Designing a minibinder against a bacterial PTS EIIB domain

The target is a bacterial PTS EIIB type-2 domain-containing protein, from a family that relays phosphate during sugar uptake. The sequence shown may be just one domain of it.

Target sequence: MKILAVCGSGLGSSFMLEMNVQQILGELGVSGIEVEHSDLSSATPDSADLFIAAKDIAEGMGHLGEVIVIESIIDMDGLRAKLKEVLAQKGLL

The site centres on a target helix bearing Leu11, Gly12, Ser13, Phe15, Met16, Glu18, Met19, Asn20, Gln22 and Gln23. Nearby lie Gly10, Ile73 and Ile74 in loops, His37 on a strand, and Met76 and Asp77 on another helix. We begin with a 90-residue minibinder that meets this site with its third and fourth helices.

Starting binder: SFRKDFEKFKEKFEEKVADLNEEELKKLKDELIEIGKKYGLEEFFRENGEILYLAFVNILRKNKDKEEAKREILEKFENYYEMVMKKFFQ

Co-folded model of the target and the binder:
Amino acid sequence: MKILAVCGSGLGSSFMLEMNVQQILGELGVSGIEVEHSDLSSATPDSADLFIAAKDIAEGMGHLGEVIVIESIIDMDGLRAKLKEVLAQKGLL
Amino acid sequence: SFRKDFEKFKEKFEEKVADLNEEELKKLKDELIEIGKKYGLEEFFRENGEILYLAFVNILRKNKDKEEAKREILEKFENYYEMVMKKFFQ
Repeated sequence: MKILAVCGSGLGSSFMLEMNVQQILGELGVSGIEVEHSDLSSATPDSADLFIAAKDIAEGMGHLGEVIVIESIIDMDGLRAKLKEVLAQKGLL
Repeated sequence: SFRKDFEKFKEKFEEKVADLNEEELKKLKDELIEIGKKYGLEEFFRENGEILYLAFVNILRKNKDKEEAKREILEKFENYYEMVMKKFFQ
């Protein structure tokens, strides 16, 4: 399974979102999930199985498949809750 | 070199975390951005430096225990450092 963290034009923001996702996966004891980062223009449906982005970026991602929408990159509690929910639905927790 | 400047930045960050406050964290953010400017990576380090600064400020403000805040900040910085090293030097 592959997760892609996506932000607008800058790779600095998606890099940080990837870092936060990796941290939470480590806290949850989840292995076997590849995480990468990308700007929006480089993302395609084949880029990942699951996408994560803030609300304004996610509005442009309807063509990519399943997108986890977060309120803020720095909100670790919100990101953790969203990841736990989705991974549990997929049987990966 | 970029590697040497970033390694020196890591060492400085680790020394300064003992004096936790928002003003010092902002100065460290500005230093990271200056490294970015020097090596053509300004947009990258400005973006992640600002996010990192805001995350650290949030940790300081939410933690009643100053030593726990220091530990959490250092751990997040170490993760950041390792990811930057992997991105540019692997």

All structures and binding outcomes here are computed, not measured. Each candidate carries a replacement in the binder and is compared with the parent sequence, meaning the best design so far.

We start with Lys76Gln, on the binder's fourth helix. The lysine rests against the target's Met19 and hydrogen bonds to Asn20 and Gln23. Predicted binding is reduced. Glutamine only grazes Gln23, and both hydrogen bonds are gone. It can donate such bonds too, but it probably lacks the reach to lie along the methionine and still meet these partners.

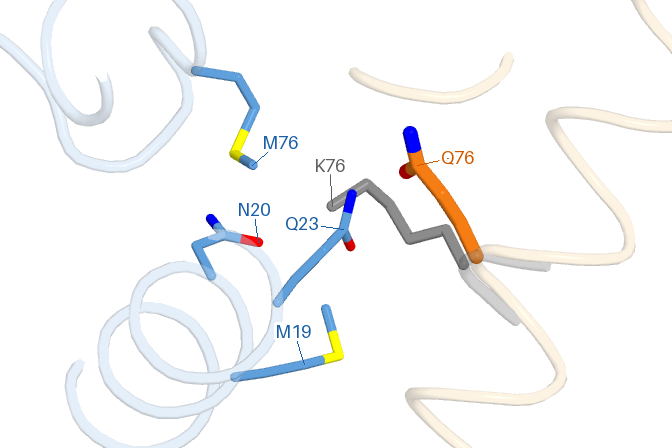
Lys76Gln beside target Met19, Asn20, Gln23 and Met76, with the old side chain gray, the new one orange and target residues blue, as in all the close-ups. In every panel, a dashed line is a polar contact in that particular model; only those that persist from model to model count as bonds in the text.

On the third helix, Ile51Thr replaces a side chain that sits against the target's Ser13, Met16 and Ile73. This is expected to reduce affinity. Threonine keeps Met16 and Ile73 but loses Ser13. Being smaller and more polar, it likely fills this largely greasy spot less well.

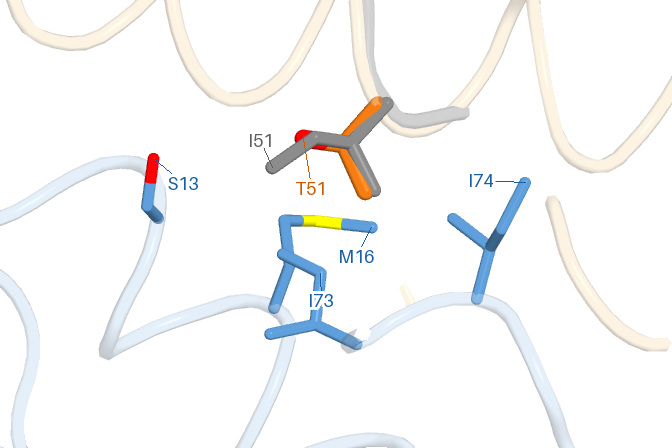
Ile51Thr with target Ser13, Met16, Ile73 and Ile74.

Next door is Leu52Val, where the leucine touches the target's Met16. Predicted binding is greatly reduced. Valine still touches Met16, but the binder's Glu47 loses its hydrogen bond to the backbone of target Ser13. A shorter side chain, branched close to the backbone, may change how the helix sits.

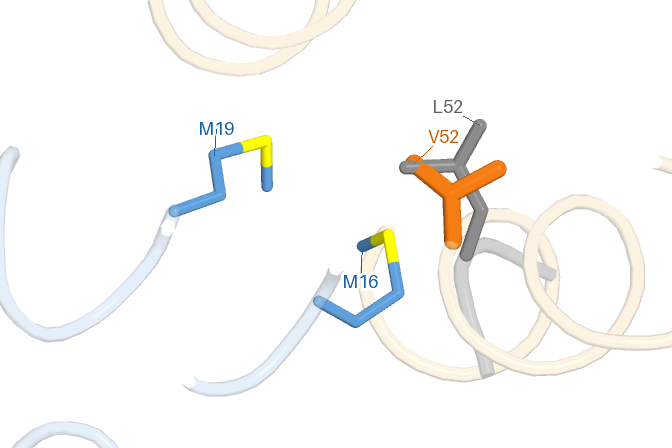
Leu52Val with target Met16 and Met19.

Tyr80Phe removes the hydroxyl from a fourth-helix ring that lies against the target's Phe15, Met16 and Met19. The candidate has reduced predicted binding. The ring keeps its partners, and binder Asn79 gains a hydrogen bond to Gln23. However, binder Phe44 leaves the target's Leu11 and Gly12, and Glu47 loses its bond to Ser13. The hydroxyl may help position the binder, though the contacts do not show how.

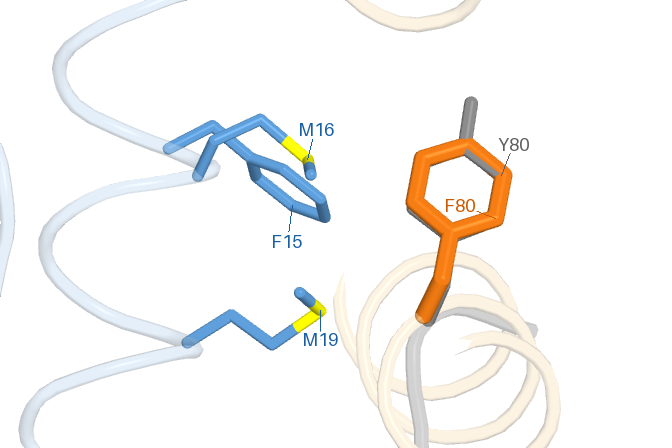
Tyr80Phe with target Phe15, Met16 and Met19.

With Leu52Phe, an aromatic ring takes the place of the leucine on the target's Met16. Predicted binding is reduced. Phenylalanine reaches Met19 as well as Met16, while binder Asn48 trades packing on Gly12 for a hydrogen bond to its backbone. Touching more of the target is evidently not enough, and the ring may simply fit less well.

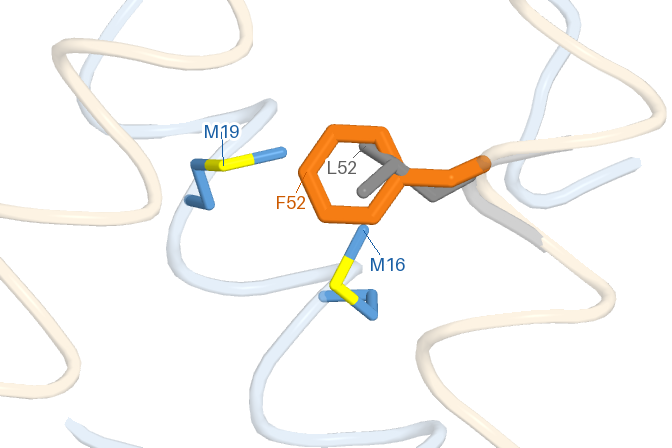
Leu52Phe with target Met16 and Met19.

Now consider Asn48His, on the third helix, where asparagine lies against the target's Gly12 and Met16. We see a large reduction in predicted binding. Histidine adds contact with Phe15, but binder Phe44 loses Leu11 and Gly12, and Glu47 loses Gly10. Glycine has no side chain and lets a partner helix come very close, so a ring here plausibly wedges the surfaces apart.

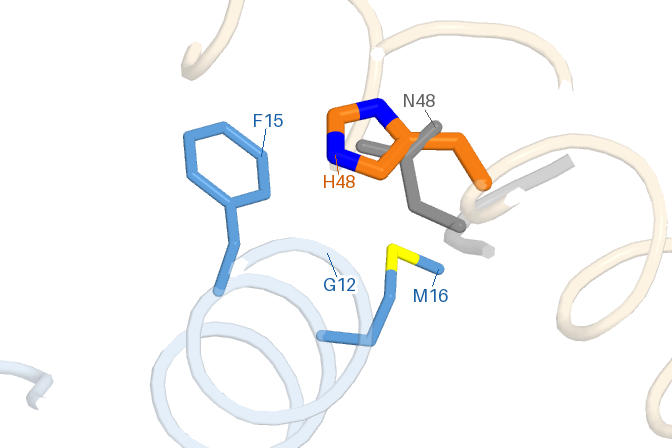
Asn48His with target Gly12, Phe15 and Met16.

Lys87Val lies near the end of the fourth helix, where lysine leans on the target's Phe15 and hydrogen bonds to His37. The replacement is expected to reduce affinity. Valine retains the Phe15 contact but cannot form the hydrogen bond. Lysine seems useful for both its nonpolar stem and its polar tip.

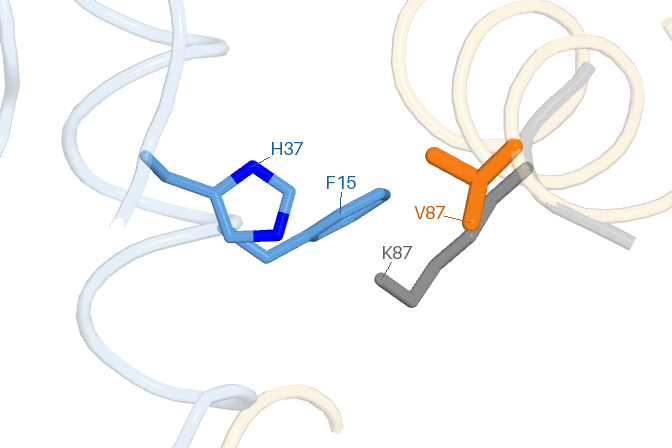
Lys87Val with target Phe15 and His37.

Leu52Ile exchanges the leucine on the target's Met16 for its isomer. Predicted binding is reduced. The Met16 contact remains, so the contacts offer no explanation. Isoleucine, like valine, branches close to the backbone, which suggests that shape matters here even when size and greasiness are matched.

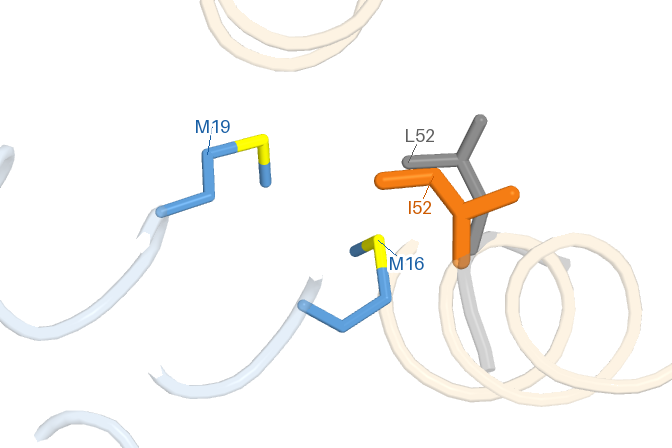
Leu52Ile with target Met16 and Met19.

Asn79Met changes a fourth-helix residue that touches the target's Met19. Predicted binding is improved. Methionine keeps that contact and extends to Gln22 and Gln23. Its long, flexible, nonpolar chain probably covers the target methionine and the glutamine stems better than a short amide can. This candidate becomes the parent sequence, and Met79 is carried forward.

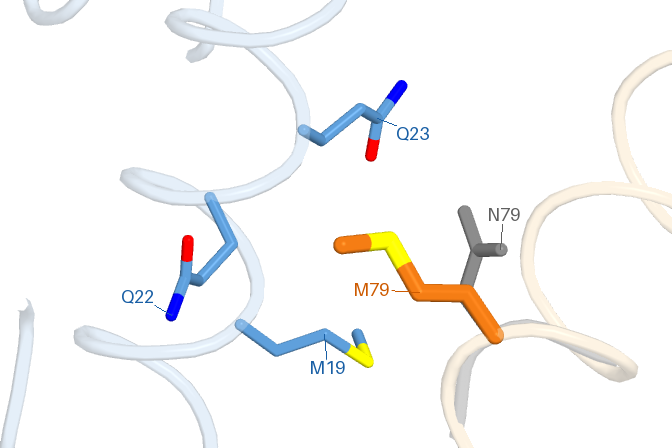
Asn79Met with target Met19, Gln22 and Gln23.

On that new parent, Phe44Tyr adds a hydroxyl to the third-helix ring covering the target's Leu11, Gly12 and Phe15. The result is reduced predicted binding. Tyrosine keeps the same neighbours, but binder Lys87 loses its hydrogen bond to His37. The hydroxyl may be awkward to accommodate on this nonpolar patch, nudging nearby side chains.

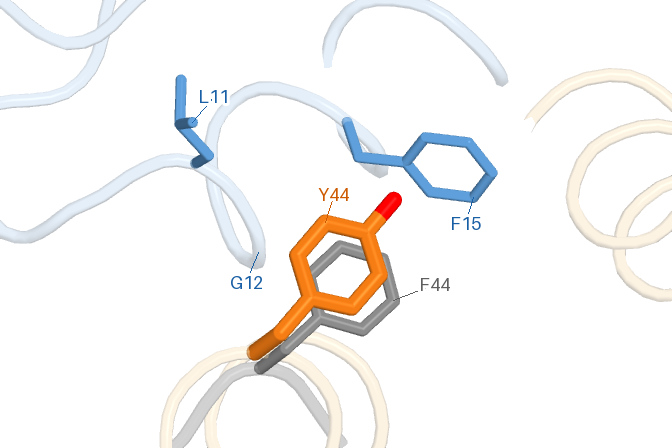
Phe44Tyr with target Leu11, Gly12 and Phe15.

Leu52Glu puts an acid where leucine meets the target's Met16. Predicted binding is sharply reduced. The binder can no longer be placed on the target with confidence, so we cannot describe new contacts. A likely reason is the cost of burying a charge against methionine, which offers nothing to compensate it.

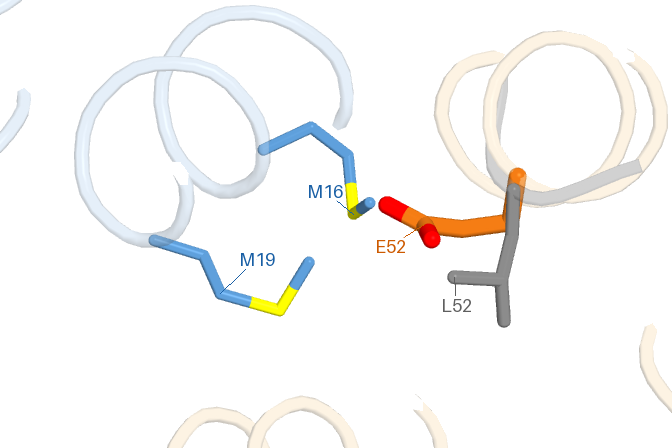
Leu52Glu, laid onto the parent's pose, with target Met16 and Met19.

Back on the fourth helix, Met83Thr replaces a side chain spanning the target's Phe15, Glu18 and Met19. This is expected to reduce affinity greatly. Threonine no longer reaches Glu18, and the losses spread: binder Phe44 leaves Leu11, Met79 leaves Gln22, and Lys87 loses its bond to His37. The long methionine appears to support the packing around it.

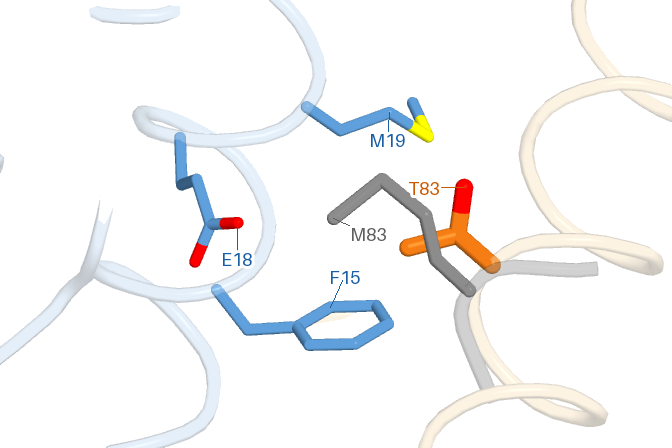
Met83Thr with target Phe15, Glu18 and Met19.

Lys76Trp revisits the lysine that lies on the target's Met19 and bonds to Asn20 and Gln23. Predicted binding is strongly reduced. Tryptophan touches Met19, Asn20 and the target's own Met76, but makes neither hydrogen bond. Since the glutamine variant lost them too, these bonds probably matter, and added bulk does not make up for them.

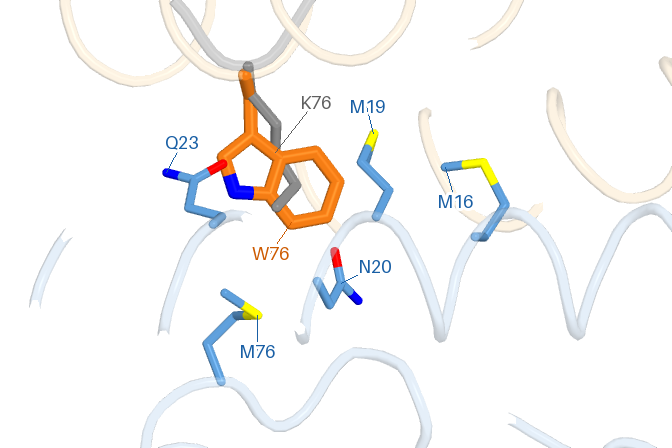
Lys76Trp with target Met16, Met19, Asn20, Gln23 and Met76.

In Asn48Phe, a nonpolar ring replaces the asparagine facing the target's Gly12 and Met16. Predicted binding is much reduced. The ring also reaches Phe15 and Met19, and binder Tyr80 gains a hydrogen bond to Asn20. Meanwhile, binder Lys76 and Met79 both come off Met19, and Lys76 loses its bond to Asn20. As with histidine, a large side chain seems to gain contacts at its neighbours' expense.

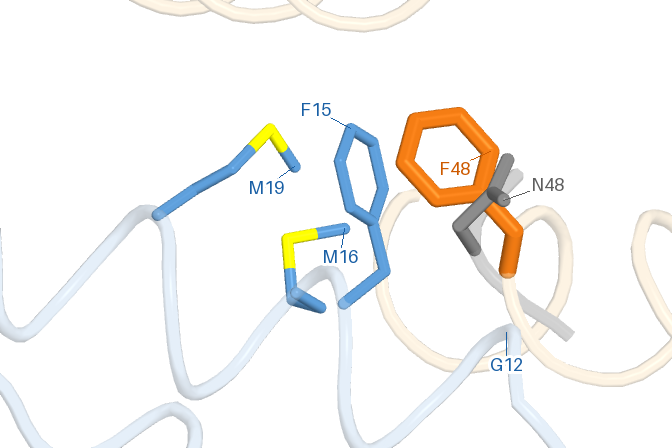
Asn48Phe with target Gly12, Phe15, Met16 and Met19.

Tyr80Phe now returns with Met79 beside it, again altering the ring on the target's Phe15, Met16 and Met19. This time predicted binding is greatly reduced. The ring keeps those contacts and binder Asn48 picks up Phe15, but Phe44 again loses Gly12. The same loss in both backgrounds supports an indirect role for the hydroxyl in seating the binder.

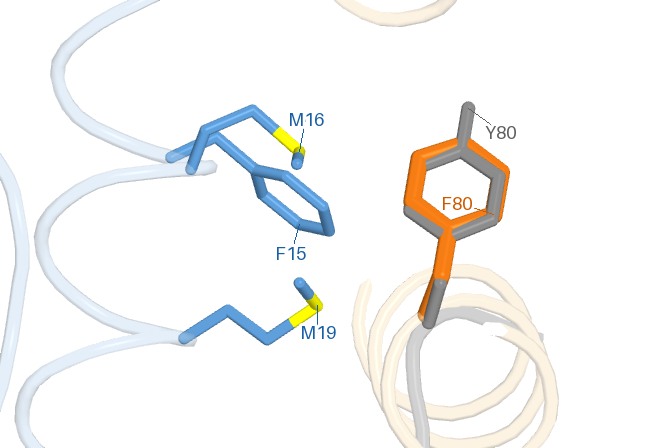
Tyr80Phe in the Met79 background, with target Phe15, Met16 and Met19.

Val84Trp enlarges a small fourth-helix residue that touches the target's Phe15. A large reduction in affinity is expected. Tryptophan makes no lasting contact with the target, and the interface rearranges. Binder Phe44 loses Gly12 and Phe15, and Glu47 stops packing on Gly12. New contacts, including a salt bridge from binder Lys62 to target Asp75, do not compensate. The ring is probably too large for the original fit.

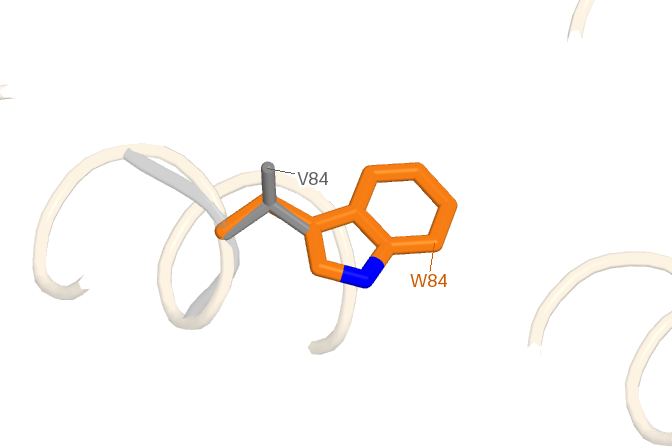
Val84Trp, with the parent binder laid onto the new pose and no target residue close enough to draw.

Asn48Ser shortens the side chain that faces the target's Gly12 and Met16. Predicted binding is improved. Serine keeps the same partners, so the contacts alone do not account for the gain. Taken with histidine and phenylalanine, though, it suggests a tight space in which a small residue lets the helices settle together. Ser48 joins Met79 in the parent sequence.

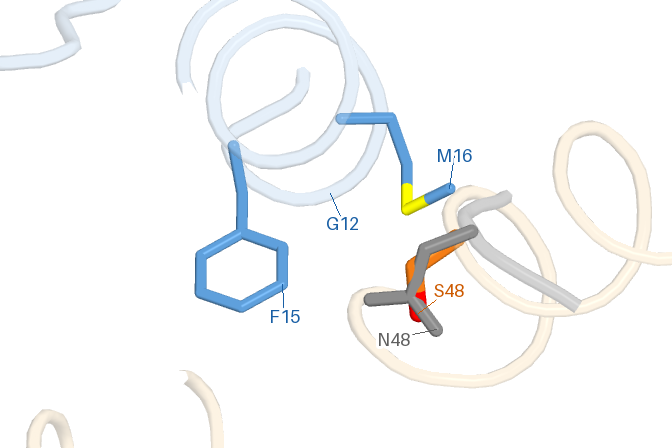
Asn48Ser with target Gly12, Phe15 and Met16.

Further along the third helix, Asn58Leu changes a residue that only brushes the target's Ile74. Predicted binding is essentially unchanged. Leucine does settle against Ile74, a sensible nonpolar pairing, but perhaps too near the edge of the interface to matter. The parent keeps Asn58.

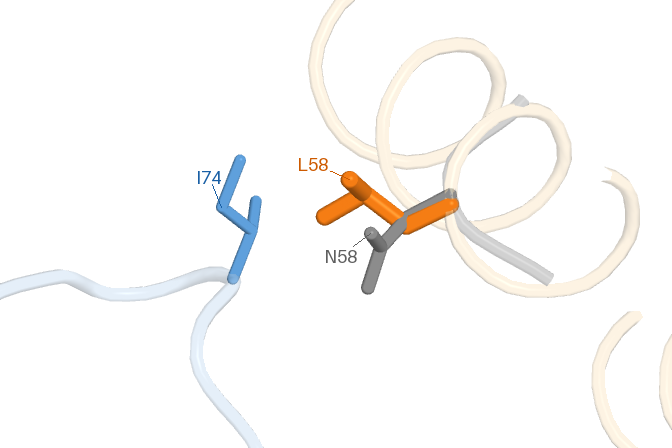
Asn58Leu with target Ile74.

The best design overall is therefore Asn48Ser/Asn79Met. Its predicted binding is greatly improved over the start, and its interface is modelled with confidence.

Final binder: SFRKDFEKFKEKFEEKVADLNEEELKKLKDELIEIGKKYGLEEFFRESGEILYLAFVNILRKNKDKEEAKREILEKFEMYYEMVMKKFFQ

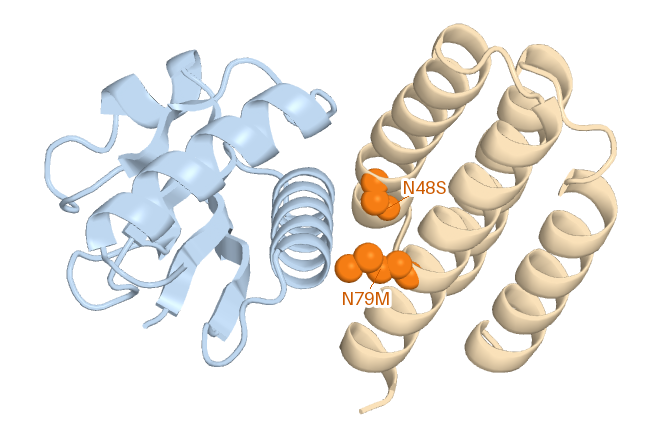
The final complex, with the target pale blue, the binder pale orange and the side chains that differ from the start shown as orange spheres.

So what does this target want from a binder? The predictions favor close, mostly nonpolar packing over its Phe15, Met16 and Met19. On the binder's third helix, that means phenylalanine at 44, a small serine at 48 facing the target's Gly12, isoleucine at 51 and specifically leucine at 52. On the fourth, it means long, flexible methionines at 79 and 83, tyrosine with its hydroxyl at 80, and a compact valine at 84.

Around that core, the predictions favor lysines at 76 and 87, reaching the target's Asn20, Gln23 and His37. The final model also has binder Glu47 bonding to the backbone of target Gly12 and Ser13, Leu54 on target Ile74, and Lys62 paired with target Asp77, although no replacement tests these directly. The predictions argue against rings at 48, tryptophan at 76 or 84, a charge at 52, and shorter side chains at 51, 52, 76, 83 or 87. They favor an added contact only when the surrounding fit survives it.